The target is the bacterial SCP orthologue domain-containing protein from Actinomycetes.

Target sequence: MVSKISPFDVRSALSTAAPWAAQRLLGRELLSDQKAASFAGADGAQGPSLSRASLAKAVRLSVRMLAQEAPGHSVEVRVPPFVAVQCIEGPRHTRGTPPNVVEMSPEIWLGLACGMITLEQVQAHIDMSGTRAAEIGNHLPVARIS

Starting minibinder: SLFEALAEGLSPEDERAVRAFLDEAMRAEGREEEREAARAVRRRLSRSGRRLLRRFVRENPDLFEAPGLADEI

Folding the sequences together gives this model.
Amino acid sequence: MVSKISPFDVRSALSTAAPWAAQRLLGRELLSDQKAASFAGADGAQGPSLSRASLAKAVRLSVRMLAQEAPGHSVEVRVPPFVAVQCIEGPRHTRGTPPNVVEMSPEIWLGLACGMITLEQVQAHIDMSGTRAAEIGNHLPVARIS
Amino acid sequence: SLFEALAEGLSPEDERAVRAFLDEAMRAEGREEEREAARAVRRRLSRSGRRLLRRFVRENPDLFEAPGLADEI
């Protein structure tokens, strides 16, 4: 069993990554200028400098925090190349039906985890299969940053 | 795309092994599971496949949690 993930560590990691995620979501027109500015804070010019290590940490910790808060085997959440978890209570995948899988880019995951965007707003930009995959929305955001 | 660049240098058999390894590493909950995945893929890869995967792991240390994971490959 892995160590329990601290909500404070998750919030800290997400706060570090939030300006980067907001800037990328703005560039993809998934976040308005006004909303992106509220997550850029005073360091908007420094957002593009997020290290690969800080990005990996923010994604891994927040995805694993989802699995800690909603443990189970019914839905797989994947954020390549960093992490995949199983989460949400219920039966494992039944042969002959689509598996419950959600896969998304790091910036979209971080936006959802921080509360910048909702699953509904970005559903067309996420690879989802299975009838229960959207249930991850009941466990978002992971840690609202603003 | 990181996988796609790596895959261009791999035989089909090595590609399947590396894909399985990367999936296992993404799902690994800690260093020991990553090391187990690395040891398993070592046994499936050709000499050239191991060389390419080792380079990939060394060049992308942020993708893995276990220190020195490339040495297991």

Every structure and every change in binding described here comes from prediction, not from measurement.

What happens when the starting binder, our first reference, takes the swaps E59D, F64L and E65A? Predicted binding is far weaker, and the variant cannot be placed reliably on the target. E59 and F64 only graze the target's R52 and R60, respectively, whereas loop residue E65 rests against R60 and forms a salt bridge with target R64. Alanine removes both charge and reach, making E65A the likeliest cause, though the three swaps are not separated.

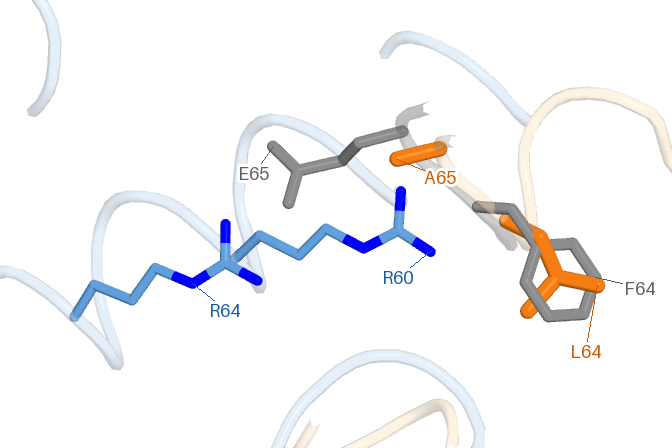
E65A and F64L beside target R60 and R64, with old side chains in gray, new ones in orange and target residues in blue. The close-ups each come from a single predicted structure, whose polar contacts are dashed; some don't hold up in repeat predictions, and the text doesn't count them.

How does the binder respond to L2V with R27N? The pair is predicted to be strongly deleterious, leaving no trustworthy model of the complex. L2, in helix 1, has no steady target contact, but R27, in helix 2, makes a salt bridge with target E76. Short, neutral asparagine cannot supply that bridge, which may explain the loss.

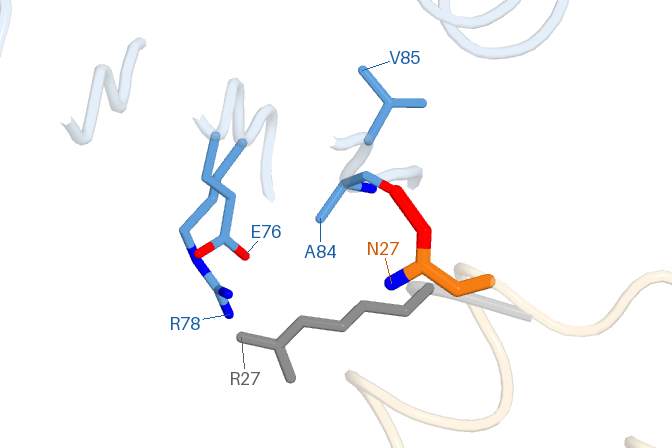
R27N with target E76, R78, A84 and V85.

And if R27N comes with M26Y instead? Predicted binding is again much weaker, with no dependable bound arrangement. In the reference, M26 nestles against target P80, P81, V83 and A84, and its backbone hydrogen-bonds to that of A84. A rigid tyrosine ring may fit poorly where flexible methionine lies, but the loss of R27 could be enough by itself.

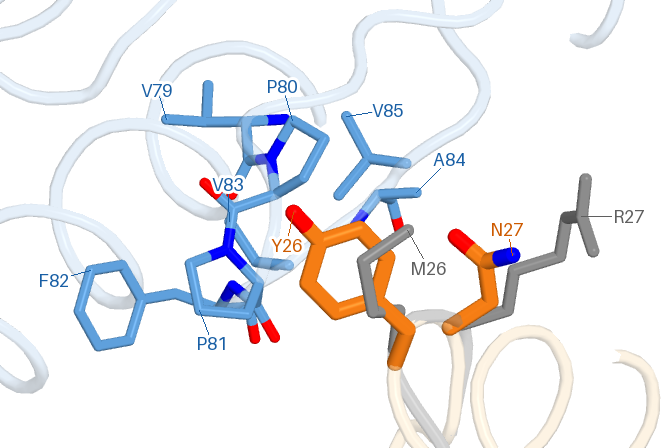
M26Y and R27N overlaid on the reference pose, alongside target residues V79 through V85.

What do two conservative swaps, D14E and L63I, do? Predicted binding is stronger, and this variant becomes the reference. Position 14, in helix 2, has no lasting contact before or after. At loop position 63, isoleucine keeps leucine's backbone hydrogen bond to target R60 and its packing against P81, while the contact with F82 drops away. A side chain branched near the backbone might steady the loop, but the contacts themselves do not explain the gain.

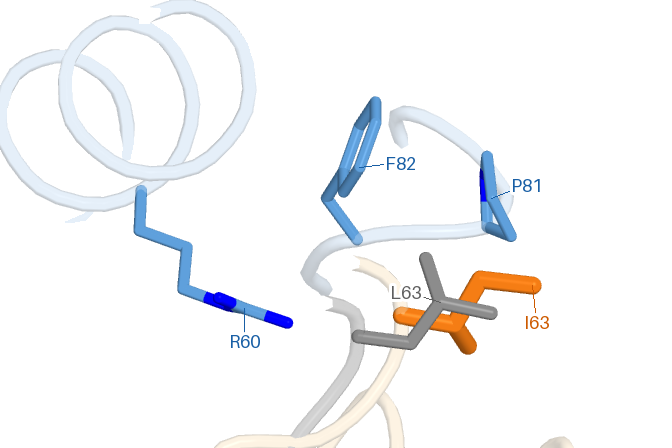
L63I next to target R60, P81 and F82.

Where do F3Y, R47E and S48A take the design? They are predicted to be deleterious. Neither position 3 in helix 1 nor positions 47 and 48 in helix 4 engage the target steadily, with old or new side chains. The charge reversal at 47 could affect the binder's own fold, but the interface offers no explanation.

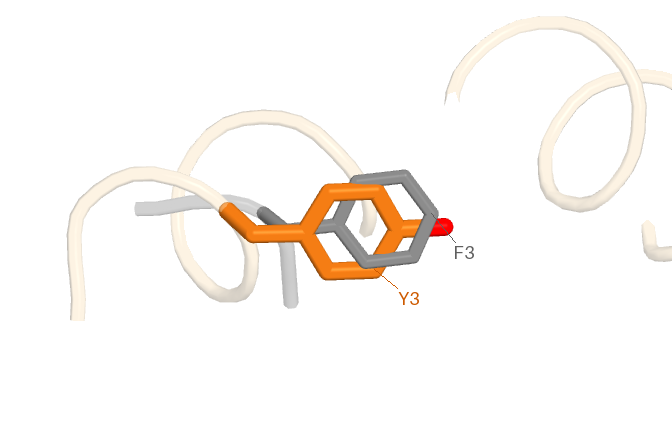
F3Y, with no target residue near enough to draw.

Suppose the binder takes D23R and E65D: what follows? Predicted binding falls sharply, and no convincing complex emerges. D23, in helix 2, forms a salt bridge with target R78, so arginine there would turn attraction into repulsion. E65D keeps its charge but is one carbon shorter, perhaps too short to reach target R64. Either swap could be responsible.

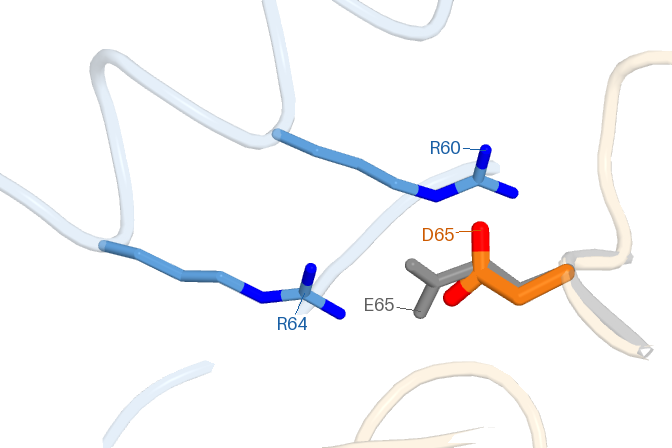
E65D superimposed on the reference pose, near target R60 and R64.

What about two loop swaps, A28G and I63E? The variant is predicted to bind far more weakly, and its position on the target is uncertain. Both original residues hydrogen-bond through the backbone, A28 to target R64 and I63 to R60. Such bonds can survive a change of side chain, but glycine may loosen the loop, and glutamate would put a charge against the nonpolar ring of target P81.

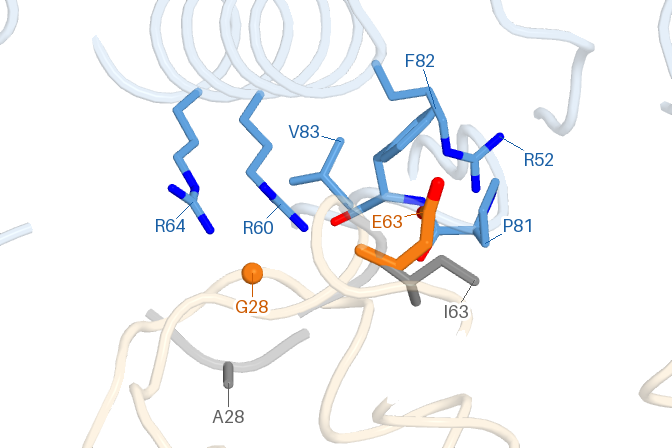
I63E and A28G laid over the reference pose, with target R52, R60, R64 and P81 through V83.

How do the neighbouring swaps D62Y and I63M fare? They are predicted to be highly deleterious, with no reliable binding mode. D62 lies against target R52, forms a salt bridge with it, and hydrogen-bonds through its backbone to R60. Tyrosine gives up the charge pairing, while methionine at 63 stays hydrophobic but is longer and more flexible than isoleucine. Lost charge, altered shape or both may be at work.

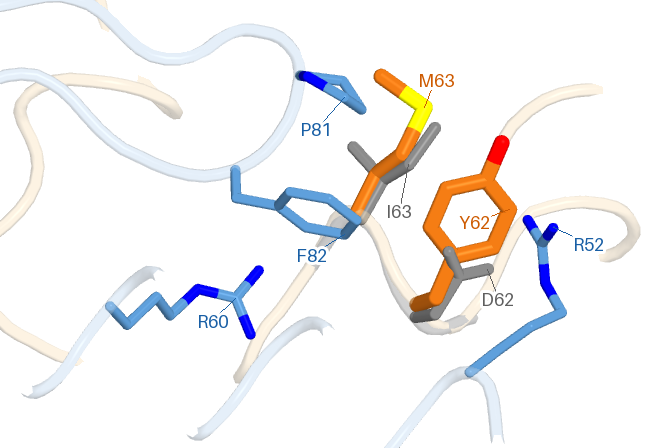
D62Y and I63M on the reference pose, beside target R52, R60, P81 and F82.

What if I63E is paired with E65D? Predicted binding is much weaker, and the model finds no settled placement. With target R52, R60 and R64 nearby, another acid might look attractive. Yet I63 provides nonpolar contact with target P81, which glutamate would probably spoil, and shortening E65 may strain its bridge to R64. Neither swap has been seen alone, so their shares are unknown.

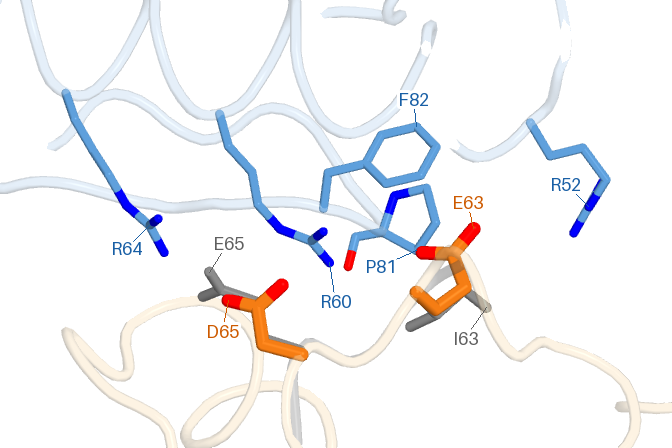
I63E and E65D overlaid on the reference pose, among target R52, R60, R64, P81 and F82.

What comes of combining F3Y, E33D and R47E? Predicted binding is weaker. None of these positions, including 33 in helix 3, holds a steady target contact before or after, so the cause is unclear. This variant shares F3Y and R47E with the earlier one carrying S48A, which casts suspicion on that pair without distinguishing between them.

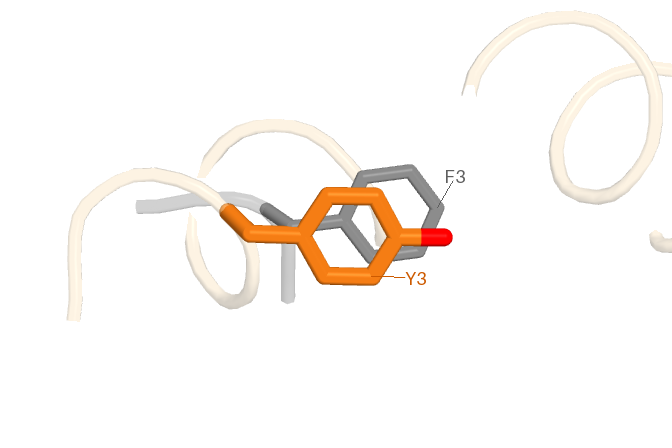
The binder's F3Y swap, with no target residue within drawing distance.

How does the interface take R27M with E65P? The predicted effect is strongly deleterious, and no credible complex remains. These swaps remove the binder's half of two salt bridges, from R27 to target E76 and from E65 to target R64. Methionine retains much of arginine's length without its charge, and proline also restricts the backbone, so it may reshape the loop.

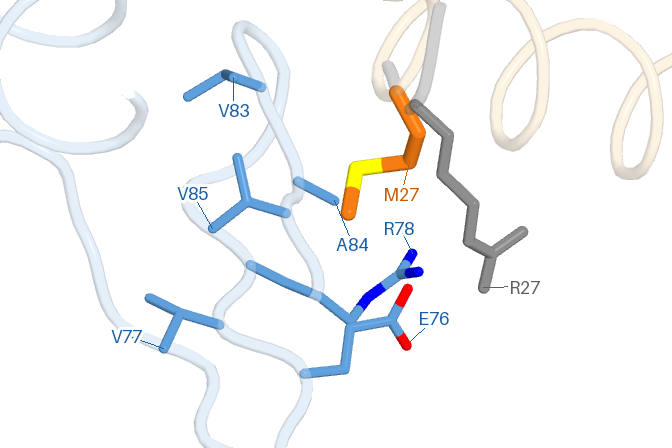
R27M placed on the reference pose, with target E76, V77, R78, V83, A84 and V85.

What happens with a polar residue at 27, in R27Q plus E29A? Predicted binding drops steeply, leaving the binder without a well-defined position. Loop residue E29 has no regular partner on the target, so attention falls on R27. Glutamine can make hydrogen bonds but cannot pair charges with target E76, suggesting that polarity alone is insufficient here.

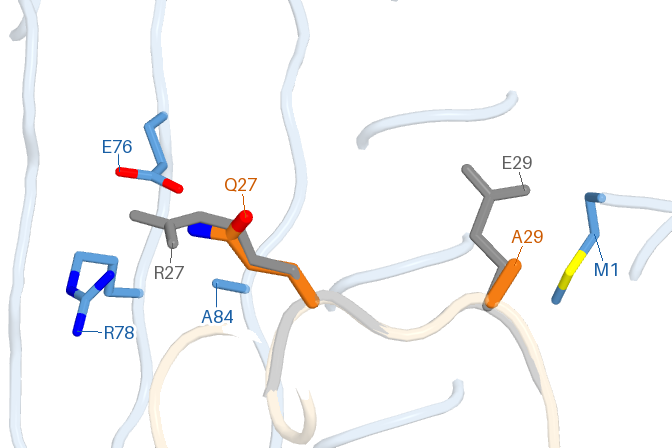
R27Q and E29A superimposed on the reference pose, with target M1, E76, R78 and A84.

And what of R27E, together with E29L and F64L? This variant also has far weaker predicted binding and no reliable placement. Binder R27 sits near the like charge of target R78, so an acid might seem a reasonable replacement. It would, however, face target E76, trading a salt bridge for a new repulsion. That is a plausible cause, since E29 and F64 contribute little direct contact.

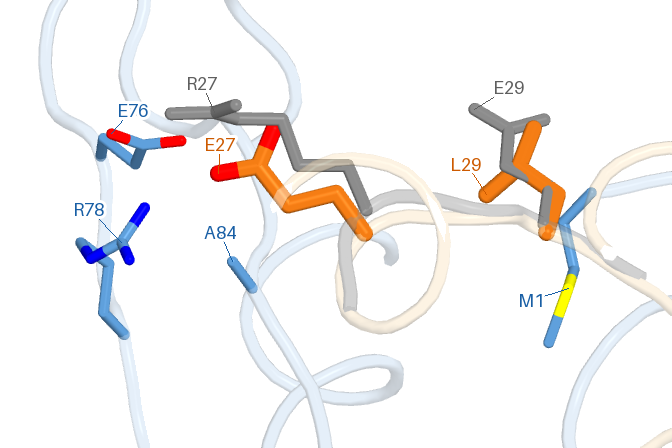
R27E and E29L laid over the reference pose, near target M1, E76, R78 and A84.

What should we expect from A7F, S11T and R31E? Predicted binding is far stronger, and the variant becomes the reference. The swaps lie in helix 1, the following loop and helix 3, and none touches the target steadily before or after.

The interface changes elsewhere. Binder L2 now leans on target F82, and F3 meets P80 and P81, while binder D62 loses its backbone hydrogen bond to R60. Perhaps the larger F7 repositions helix 1 to cover more of this nonpolar patch, but no single swap can be credited.

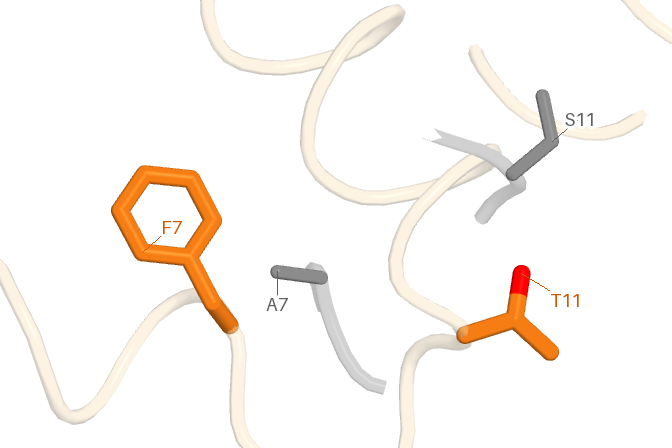
A7F and S11T, with the previous binder laid onto the new pose and no target residue close enough to draw.

How do L2F, R27K and I63E play out on this reference? They are predicted to be very deleterious, with no dependable model of the bound state. Phenylalanine adds bulk where L2 meets target F82, and lysine keeps the charge facing E76 but changes its reach and geometry. I63 now touches both target P81 and F82. Every variant containing I63E has fared badly, making it a natural suspect.

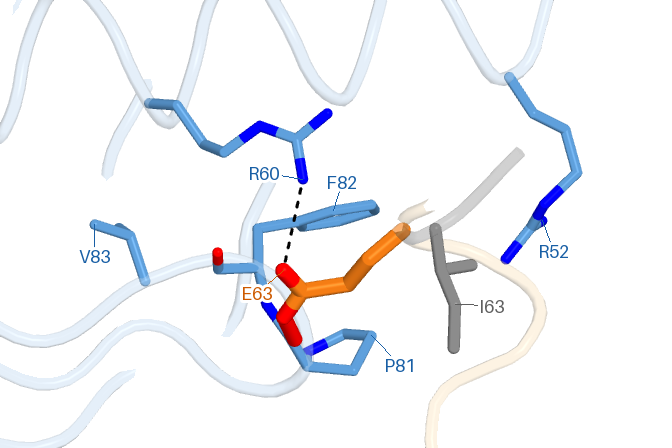
I63E with target R52, R60, P81, F82 and V83.

What does F3Y do when its companion is A17V? The pair is predicted to be beneficial and is carried into the reference. Y3 lies against target P80 and P81 as F3 did, and aromatic rings generally pack well on prolines. Position 17, in helix 2, makes no steady contact either way, so neither site clearly explains the gain.

Recall that F3Y appeared in two variants with weaker predicted binding. Both carried R47E, and in both position 3 was off the interface, so either its companions or its surroundings could account for the difference.

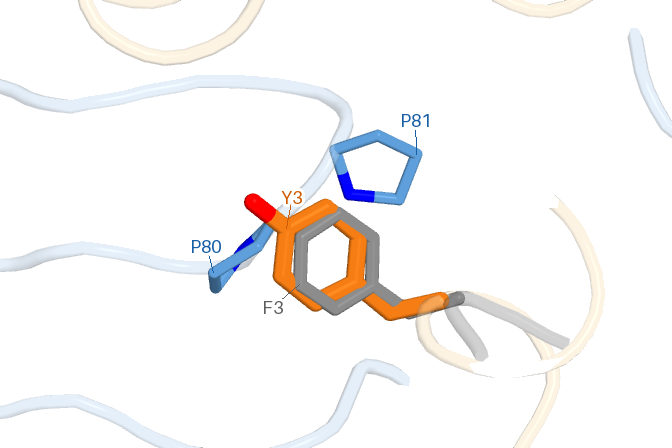
F3Y against target P80 and P81.

What is the effect of L6I with I63T? Predicted binding is much weaker, although the complex can still be modelled. L6, in helix 1, touches target P81, and isoleucine loses that contact. I63 by now packs against target R52, P81 and F82; threonine retains only P81 and the backbone hydrogen bond to R60. Thinner nonpolar packing is the likely cause, and a new contact between binder D62 and target A53 evidently does not compensate.

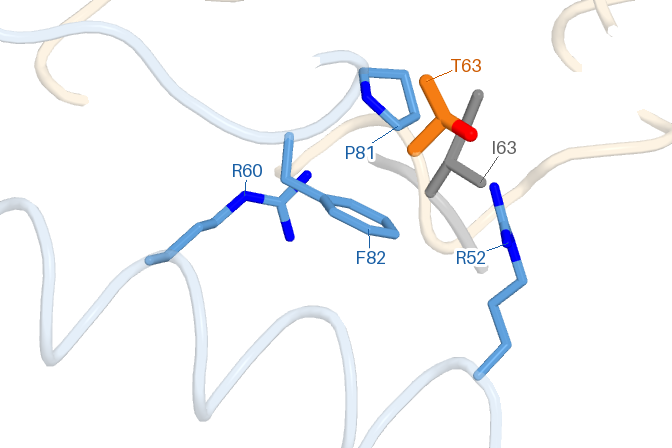
I63T beside target R52, R60, P81 and F82.

How does the binder handle A28P and I63K? Predicted binding weakens greatly, and no clear docking arrangement survives. Proline could distort the loop that presents the A28 backbone to target R64. Lysine at 63 would bring positive charge close to target R52 and R60 while replacing a branched hydrophobic side chain. Both explanations remain open.

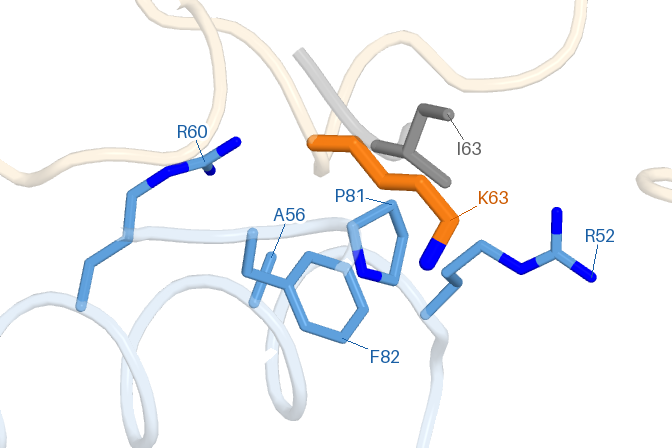
I63K overlaid on the reference pose, with target R52, A56, R60, P81 and F82.

What if R27E is joined by E65M? The combination is predicted to be severely deleterious, and the binder cannot be positioned with confidence. Glutamate at 27 would face the like charge of target E76. Methionine at 65 might still lie along target R60, but it cannot form a salt bridge with R64. Losing both charge pairs probably explains the result.

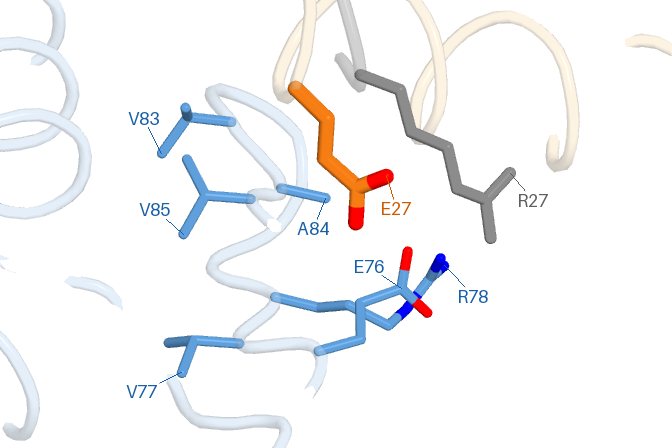
R27E on the reference pose, alongside target E76, V77, R78, V83, A84 and V85.

The best design overall is therefore the variant that added F3Y and A17V to the earlier D14E, L63I, A7F, S11T and R31E. Its predicted binding is far stronger than the starting binder's, and its interface is modelled with confidence.

Final sequence: SLYEALFEGLTPEEERVVRAFLDEAMRAEGEEEEREAARAVRRRLSRSGRRLLRRFVRENPDIFEAPGLADEI

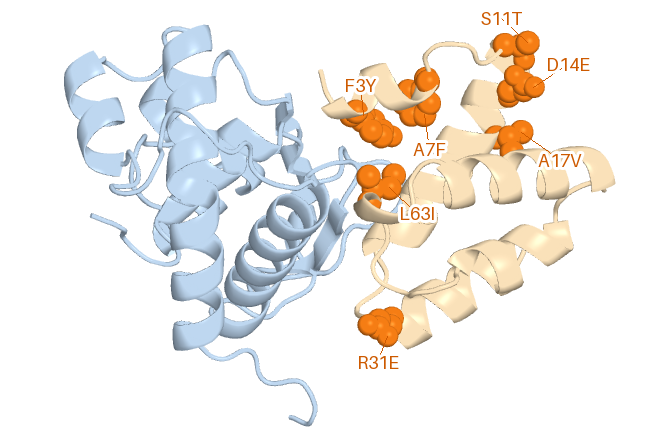
The whole final complex, with the target in pale blue, the binder in pale orange and side chains that differ from the start as orange spheres.

So what does this target want from a binder? The predictions favor nonpolar cover for the target's P80, P81, F82 and V83. Binder L2, Y3 and L6 supply it from helix 1, M26 from helix 2 and I63 from a loop. Position 63 appears to suit a branched hydrophobic residue, and it also packs against target R52, as does binder D62. Backbone hydrogen bonds tie binder M26, A28 and I63 to target A84, R64 and R60, respectively.

Around that patch, the predictions favor matched charges: aspartate at binder position 23 for target R78, arginine at 27 for E76, and glutamate at 65 for R64. Positions outside the interface deserve attention too, since the large predicted gain came from such swaps and coincided with new packing by helix 1.

Because swaps always came in groups, the cautions are inferences. The predictions argue against removing, reversing or shortening those charged side chains, placing charged or polar residues at 63, putting glycine or proline at 28, and thinning the packing around target P81 and F82.